Q: What is the target, and where is its site?

A: It is a luciferase domain-containing protein from Actinomycetes, possibly just one domain of it. The site is mostly helical, with neighbouring loops.

Q: These are the starting sequences.

Target: MSKSLRDALAGLDGVVEARSAFKDETAYWVNGKEIAHFEGERAIDIRLTRAGIRDRRQELRADPRVRLRPTASDWLTVEFAAADEEFVVALVEAAAAVHRAPTGTIAEPPPTGSDLARRRRFH

Nanobody: QVQLVETGGGLVQAGGSLRLSCAASGNIEILFHMGWFRQAPGKQRELVAAINRLGKINYADSVKGRFTISRDNTKGSVYLQMNSLKPEDTAVYYCAADKSLLITGNYDYWGRGTQVTVSS

In silico complex, binder last:
């Protein structure tokens, strides 16, 4: 995983880097929702939503880098190499777009402390 | 669903300028690519310019240096500034938008078009 990919994700509008609700590591958050976190060095889980996945189903099923869950889920996994970083950024931007706060409102910050503990769940 | 409405077309003399606007409404968050196509009488519809949500831009060779595309992701709007217009730019200009993360050549949503006429 390159430093340039991490910087690109953190630079997306409304994205905040903070601790994951699912793992003891950092993740990317939009409007109080965790939308992405890395799975080791070569994979990333992205919260594109059930609707976002459905809207792009054929494209996503055809892409060998993409792994969809066996049951309906908000999340998908991308396995990537350095050459795939633009694709990763595009998917995370698509996820961010559907989670952003409405124009003119203040985005919810990532949860911390006991709030984070209460939000932990399997995904 | 998404609807696209173009404005800003009209008649202009060669060398002049026009600015086209496209307003998207509905579930605009799903739109990844947006752009402008044009079709002159008797010709096939052709891409003029496209821009994705990350700001990556593609222009047709015939308009490079003269046309500038821009996008406001929050409003779901896309704009085309057309400078140094030539009679061969005369066409109906269509706003188009697409959900796909890949460039497929077929866009999901289309406006009704706006006429641009460039007189010599």
């Amino acid at each position: 995983m390159s430093k340039s990919l991490r910087d690109a994700l953190a630079g997306l509008d409304g994205v905040v880097e903070a601790r994951s609700a699912f793992k003891d590591e950092t993740a990317y958050w939009v409007n109080g929702k965790e939308i992405a976190h890395f799975e080791g060095e070569r994979a990333i889980d992205i919260r594109l939503t059930r609707a976002g996945i459905r809207d792009r189903r054929q494209e996503l099923r055809a892409d060998p880098r993409v792994r969809l869950r066996p049951t309906a889920s908000d999340w998908l996994t991308v396995e990537f190499a350095a050459a795939d970083e633009e694709f990763v950024v595009a998917l995370v931007e698509a996820a961010a777009a559907v989670h952003r706060a409405p124009t003119g409102t203040i985005a919810e910050p990532p949860p911390t402390g006991s709030d984070l503990a209460r939000r932990r769940r399997f995904h | 669903q998404v609807q696209l409405v173009e404005t800003g077309g009209g008649l202009v003399q060669a060398g002049g300028s026009l600015r086209l606007s496209c307003a998207a409404s509905g579930n605009i968050e799903i739109l990844f690519h947006m752009g402008w196509f044009r079709q002159a009488p008797g010709k096939q519809r052709e891409l003029v310019a496209a821009i994705n949500r990350l700001g990556k831009i593609n222009y047709a060779d015939s308009v490079k240096g003269r046309f500038t595309i821009s996008r406001d992701n929050t409003k779901g709007s896309v704009y085309l500034q057309m400078n140094s217009l030539k009679p061969e730019d005369t066409a109906v200009y269509y706003c188009a938008a697409d959900k796909s993360l890949l460039i497929t050549g077929n866009y999901d949503y289309w406006g009704r078009g706006t006429q641009v006429t460039v007189s010599s």

How are they read and assessed?

A: Numbering is sequential along each chain, without an antibody scheme, and every mutation is in the binder. All structures and binding outcomes are computed, not measured. Each mutant is built on the best design so far and compared with it.

Q: What do p.Leu101Arg and p.Leu102Phe do in CDR3?

A: Predicted binding is much weaker. Both leucines make backbone hydrogen bonds to target Glu59, and Leu101 rests against target Leu91. The mutant has no reliable pose; a charge beside that hydrophobic residue may be unwelcome.

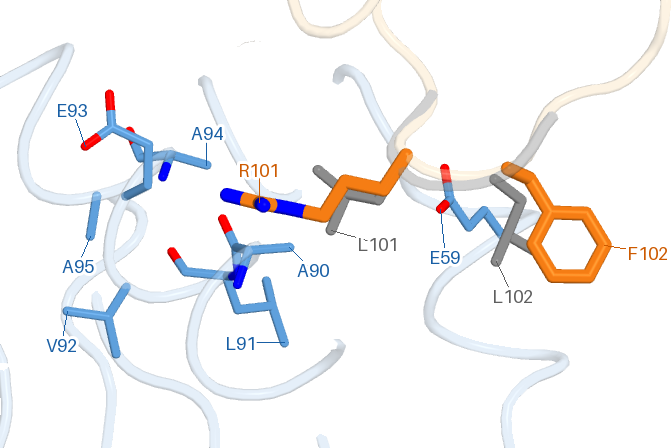
p.Leu101Arg and p.Leu102Phe overlaid on the earlier pose near target Glu59 and Leu91, with old side chains gray, new ones orange and target residues blue. Dashes in these pictures mark polar contacts in a single prediction; a bond that most other predictions lack is treated as absent in the text.

Q: What about p.Phe32Met in CDR1 with p.Arg53Ser in CDR2?

A: They are expected to hurt badly. Phe32 lies against target Ala90, and Arg53 forms a salt bridge with target Glu93. Serine cannot keep that charge pair, and the mutant's placement becomes uncertain.

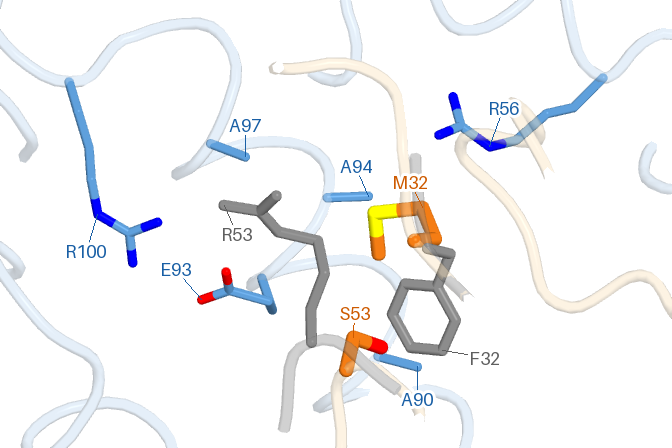
p.Phe32Met and p.Arg53Ser overlaid on the earlier pose near target Ala90 and Glu93.

Q: And p.Ile30Val in CDR1 with p.Arg53Tyr?

A: The pair is predicted to be strongly deleterious, with no dependable pose. Ile30 hydrogen-bonds to target Arg56 through its backbone, which valine could also do, so the lost salt bridge is the likelier cause.

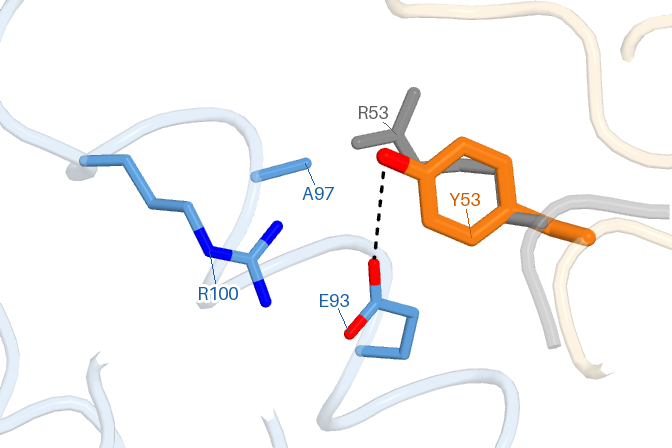
p.Arg53Tyr beside target Glu93, Ala97 and Arg100.

Q: How do p.Phe32Ile and, in CDR3, p.Ser100Thr fare?

A: Predicted binding is far weaker, and the complex is poorly defined. Threonine retains the hydroxyl that serine offers target Glu59, while isoleucine replaces the flat ring over target Ala90. Either branched side chain might fit badly.

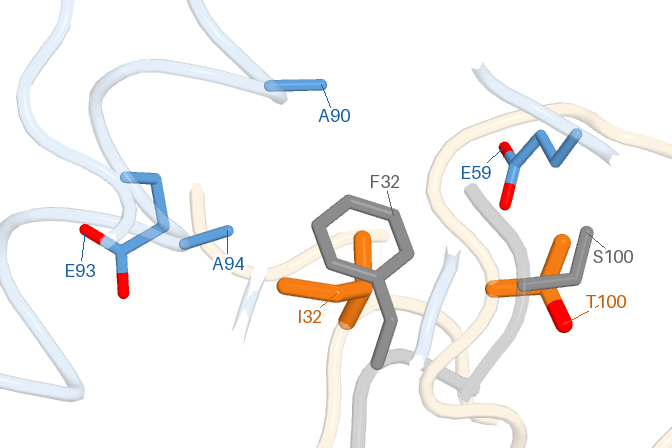
p.Phe32Ile and p.Ser100Thr near target Glu59 and Ala90.

Q: What happens with p.Ser100Lys and p.Gly105Thr, both in CDR3?

A: They are expected to help, and both are kept. Serine's hydrogen bond to target Glu59 gives way to a glancing lysine contact, and binder Leu101 now also leans on Glu59. Position 105 has no lasting target contact either way. Positive charge may suit this acidic spot, but neither mutation can be credited alone.

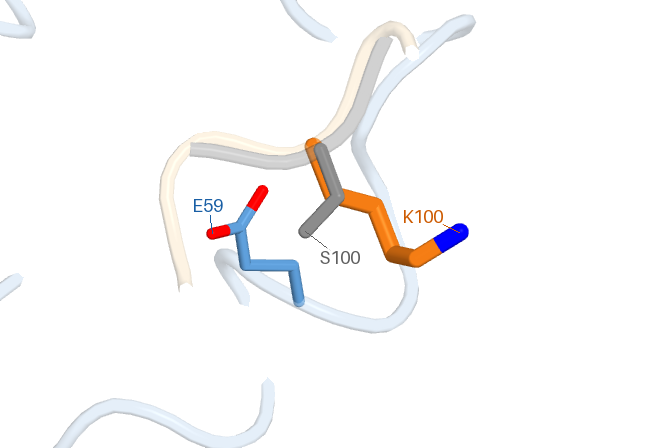
p.Ser100Lys beside target Glu59.

Q: And p.Leu101Ile by itself?

A: Predicted binding is stronger, so it carries forward. The backbone bond to target Glu59 stays, while the side chain shifts from target Glu59 and Leu91 to Arg56 and Ala90. Binder Leu102 trades its packing on Glu59 for target Phe87, and binder Arg53 reaches target Ala97. Branching nearer the backbone may seat the loop better.

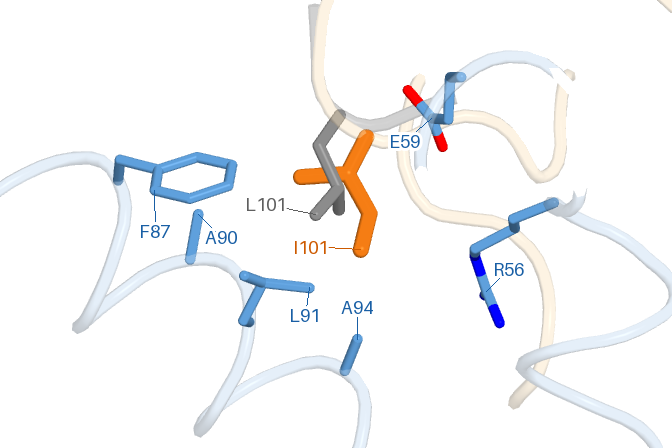
p.Leu101Ile among target Arg56, Glu59, Ala90 and Leu91.

Q: What about p.Leu54Met in CDR2 with p.Leu102Arg?

A: This mutant is expected to hurt severely. Leu54 covers target Val89, Ala90 and Glu93, and Leu102 meets target Phe87. No trustworthy pose emerges, perhaps because a flexible chain and a charged one replace compact hydrophobic contacts.

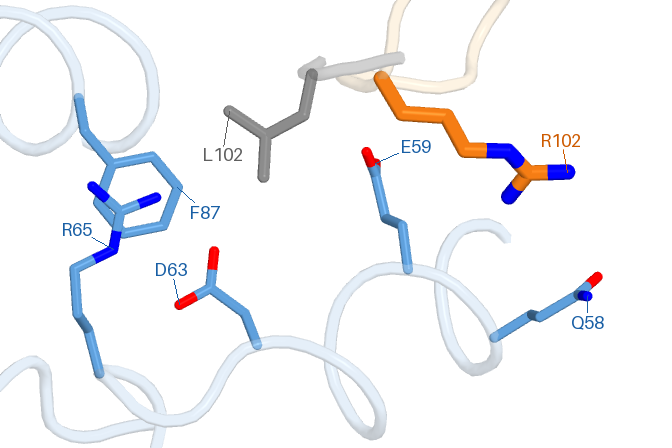
p.Leu102Arg overlaid on the earlier pose near target Glu59, Arg65 and Phe87.

Q: And p.Phe32Arg with p.Leu102Glu?

A: The prediction is strongly deleterious, without a settled pose. Phe32 here touches target Ala90 and Ala94, which offer arginine no charge partner. Glutamate at 102 would face target Phe87 and might repel target Glu59.

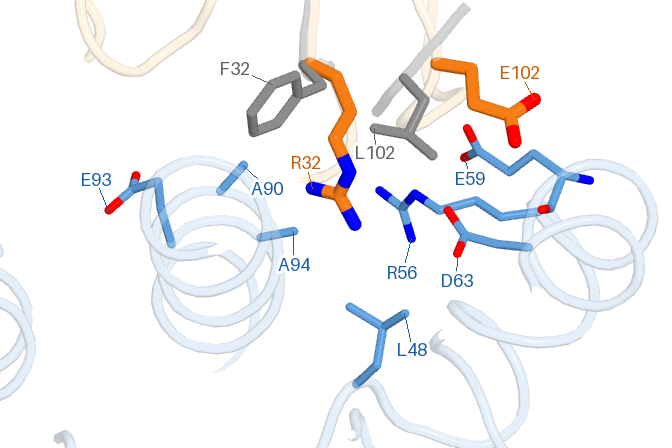
p.Phe32Arg and p.Leu102Glu overlaid on the earlier pose near target Glu59, Ala90 and Ala94.

Q: What do p.Leu102Ile and p.Ile103Pro do in CDR3?

A: They are predicted to be beneficial and join the best design so far. Ile102 keeps the backbone bond to target Glu59 and the contact with target Phe87, and both it and binder Ile101 now nestle against Glu59. Position 103 makes no consistent contact before or after. Proline may stiffen the loop, though its share is unknown.

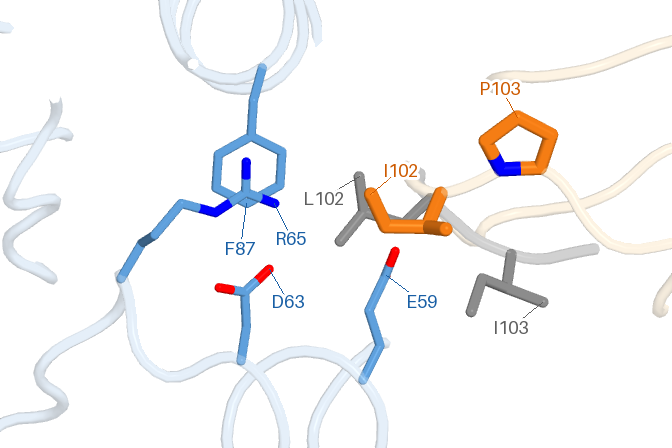
p.Leu102Ile and p.Ile103Pro near target Glu59 and Phe87.

Q: How about p.Lys100Asn with p.Ile101Pro?

A: Predicted binding is much weaker, and no clear pose remains. Lys100 lies against target Glu59, while Ile101 now touches target Arg56, Glu59, Phe87 and Leu91. Proline has no backbone NH to donate to Glu59, a plausible cause, although asparagine also removes a charge.

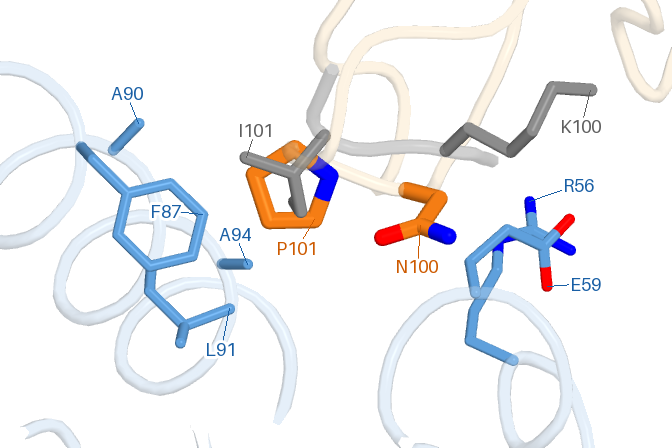
p.Lys100Asn and p.Ile101Pro near target Arg56, Glu59 and Leu91.

Q: And p.Arg53Lys with p.Leu54Glu?

A: They are expected to hurt greatly, leaving the placement unresolved. Lysine keeps the charge that pairs with target Glu93, but has less reach than arginine. Glutamate replaces leucine over target Val89 and Ala90 and might repel Glu93.

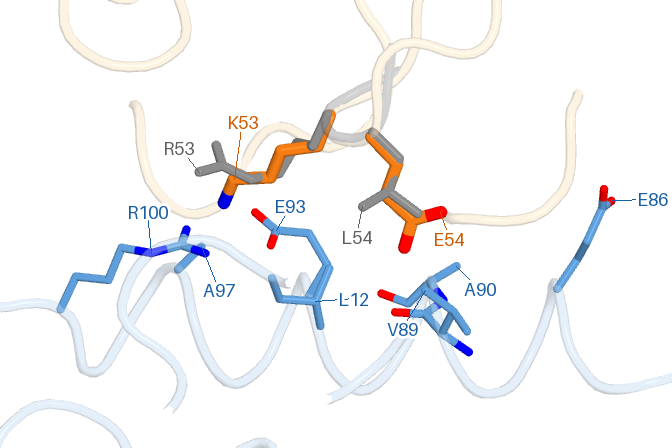
p.Arg53Lys and p.Leu54Glu overlaid on the earlier pose near target Val89, Ala90 and Glu93.

Q: What does p.Phe32His do alone?

A: It is predicted to be deleterious. Histidine still touches target Ala90, as binder Ile101 now does. However, binder Glu29 loses target Val98, binder Arg53 loses target Ala97, and Ile101 loses target Arg56. The smaller, more polar ring may support the surrounding packing less well.

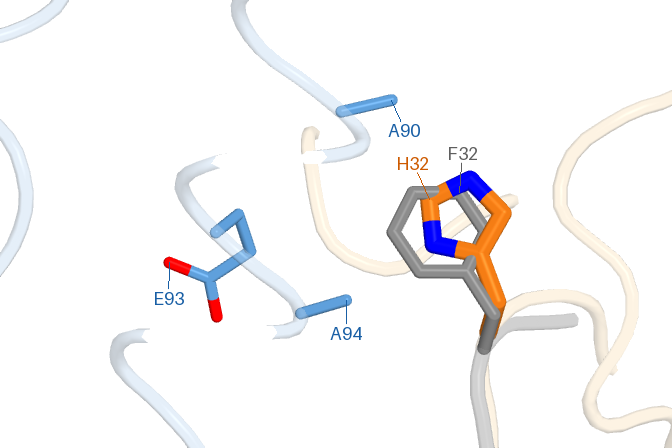
p.Phe32His beside target Ala90, Glu93 and Ala94.

Q: And p.Arg53Asp with p.Ile101Leu?

A: Predicted binding is far weaker, with no credible pose. Aspartate puts a negative charge where arginine pairs with target Glu93. Leucine at 101, near target Leu91, allows a pose in the starting design, so aspartate is the stronger suspect.

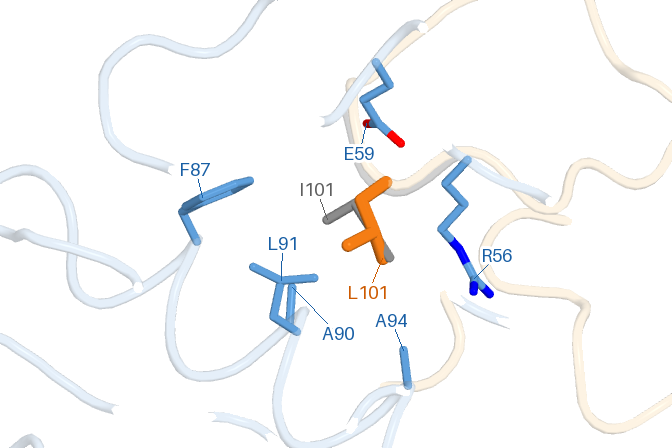
p.Ile101Leu overlaid on the earlier pose near target Glu59, Phe87 and Leu91.

Q: What about p.Phe32Leu with p.Ile101Glu?

A: A strongly deleterious effect is predicted, and the arrangement becomes uncertain. Leucine removes the ring over target Ala90. Glutamate probably suits neither the hydrophobic target Phe87 and Leu91 nor the acidic Glu59, all neighbours of Ile101.

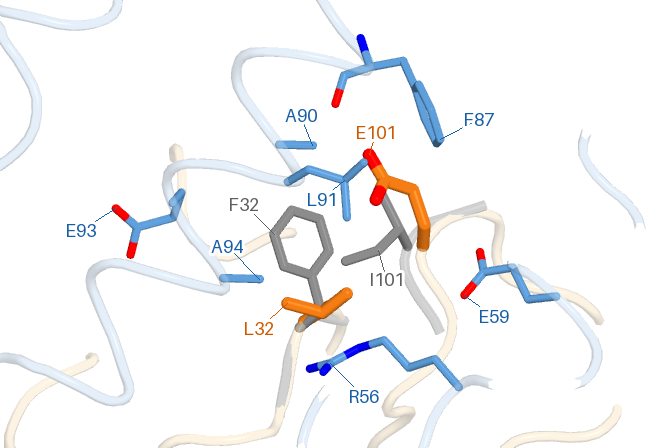
p.Phe32Leu and p.Ile101Glu overlaid on the earlier pose near target Glu59, Ala90 and Leu91.

Q: And p.Phe32Tyr with p.Lys56Arg in CDR2?

A: They are expected to hurt considerably. Tyrosine keeps the contact with target Ala90, and arginine keeps the salt bridge to target Glu86. Yet binder Lys100 leaves target Glu59, and binder Ile101 loses target Arg56 and Leu91. The contacts do not reveal which mutation disturbs CDR3.

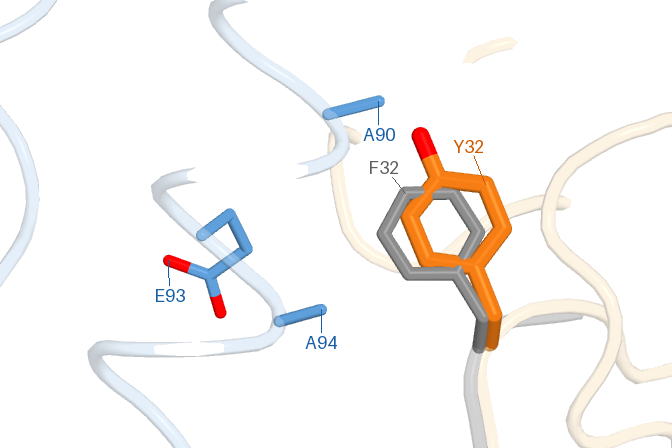
p.Phe32Tyr beside target Ala90, Glu93 and Ala94.

Q: How does p.Glu29Tyr in CDR1 fare with p.Arg53Tyr?

A: Predicted binding is again much weaker, with no reliable pose. Glu29 rests on target Val98, where a ring may fit poorly. Tyrosine at 53 cannot form the salt bridge to target Glu93.

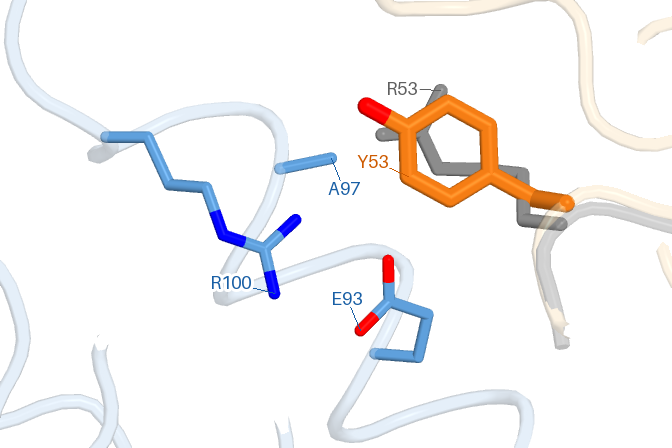
p.Arg53Tyr beside target Glu93, Ala97 and Arg100.

Q: Which design is best overall?

A: The one carrying p.Ser100Lys, p.Leu101Ile, p.Leu102Ile, p.Ile103Pro and p.Gly105Thr, all in CDR3. Its predicted binding is much stronger than the starting design's, and its interface is modelled with confidence.

Final sequence: QVQLVETGGGLVQAGGSLRLSCAASGNIEILFHMGWFRQAPGKQRELVAAINRLGKINYADSVKGRFTISRDNTKGSVYLQMNSLKPEDTAVYYCAADKKIIPTTNYDYWGRGTQVTVSS

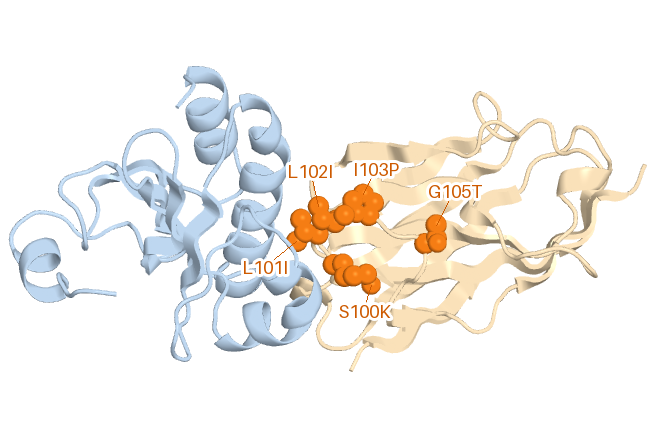
The whole final complex, with the target pale blue, the binder pale orange and the changed side chains as orange spheres.

Q: What does this target want from a binder?

A: The predictions favor isoleucines at binder 101 and 102, packed around target Phe87 and Leu91, with backbones free to hydrogen-bond to target Glu59. Only the gain at 101 is isolated; Lys100, Pro103 and Thr105 each arrive with another mutation.

They also favor keeping binder Phe32 over target Ala90, Leu54 against target Val89, and the salt bridges from binder Arg53 and Lys56 to target Glu93 and Glu86. Every mutant altering 32 or 53 has weaker predicted binding, even though Arg53 sits near the like-charged target Arg100.

They disfavor charges at 32, 54, 101 and 102, proline at 101, and loss of the positive charge at 53. These warnings come from paired mutations, so individual blame remains an inference.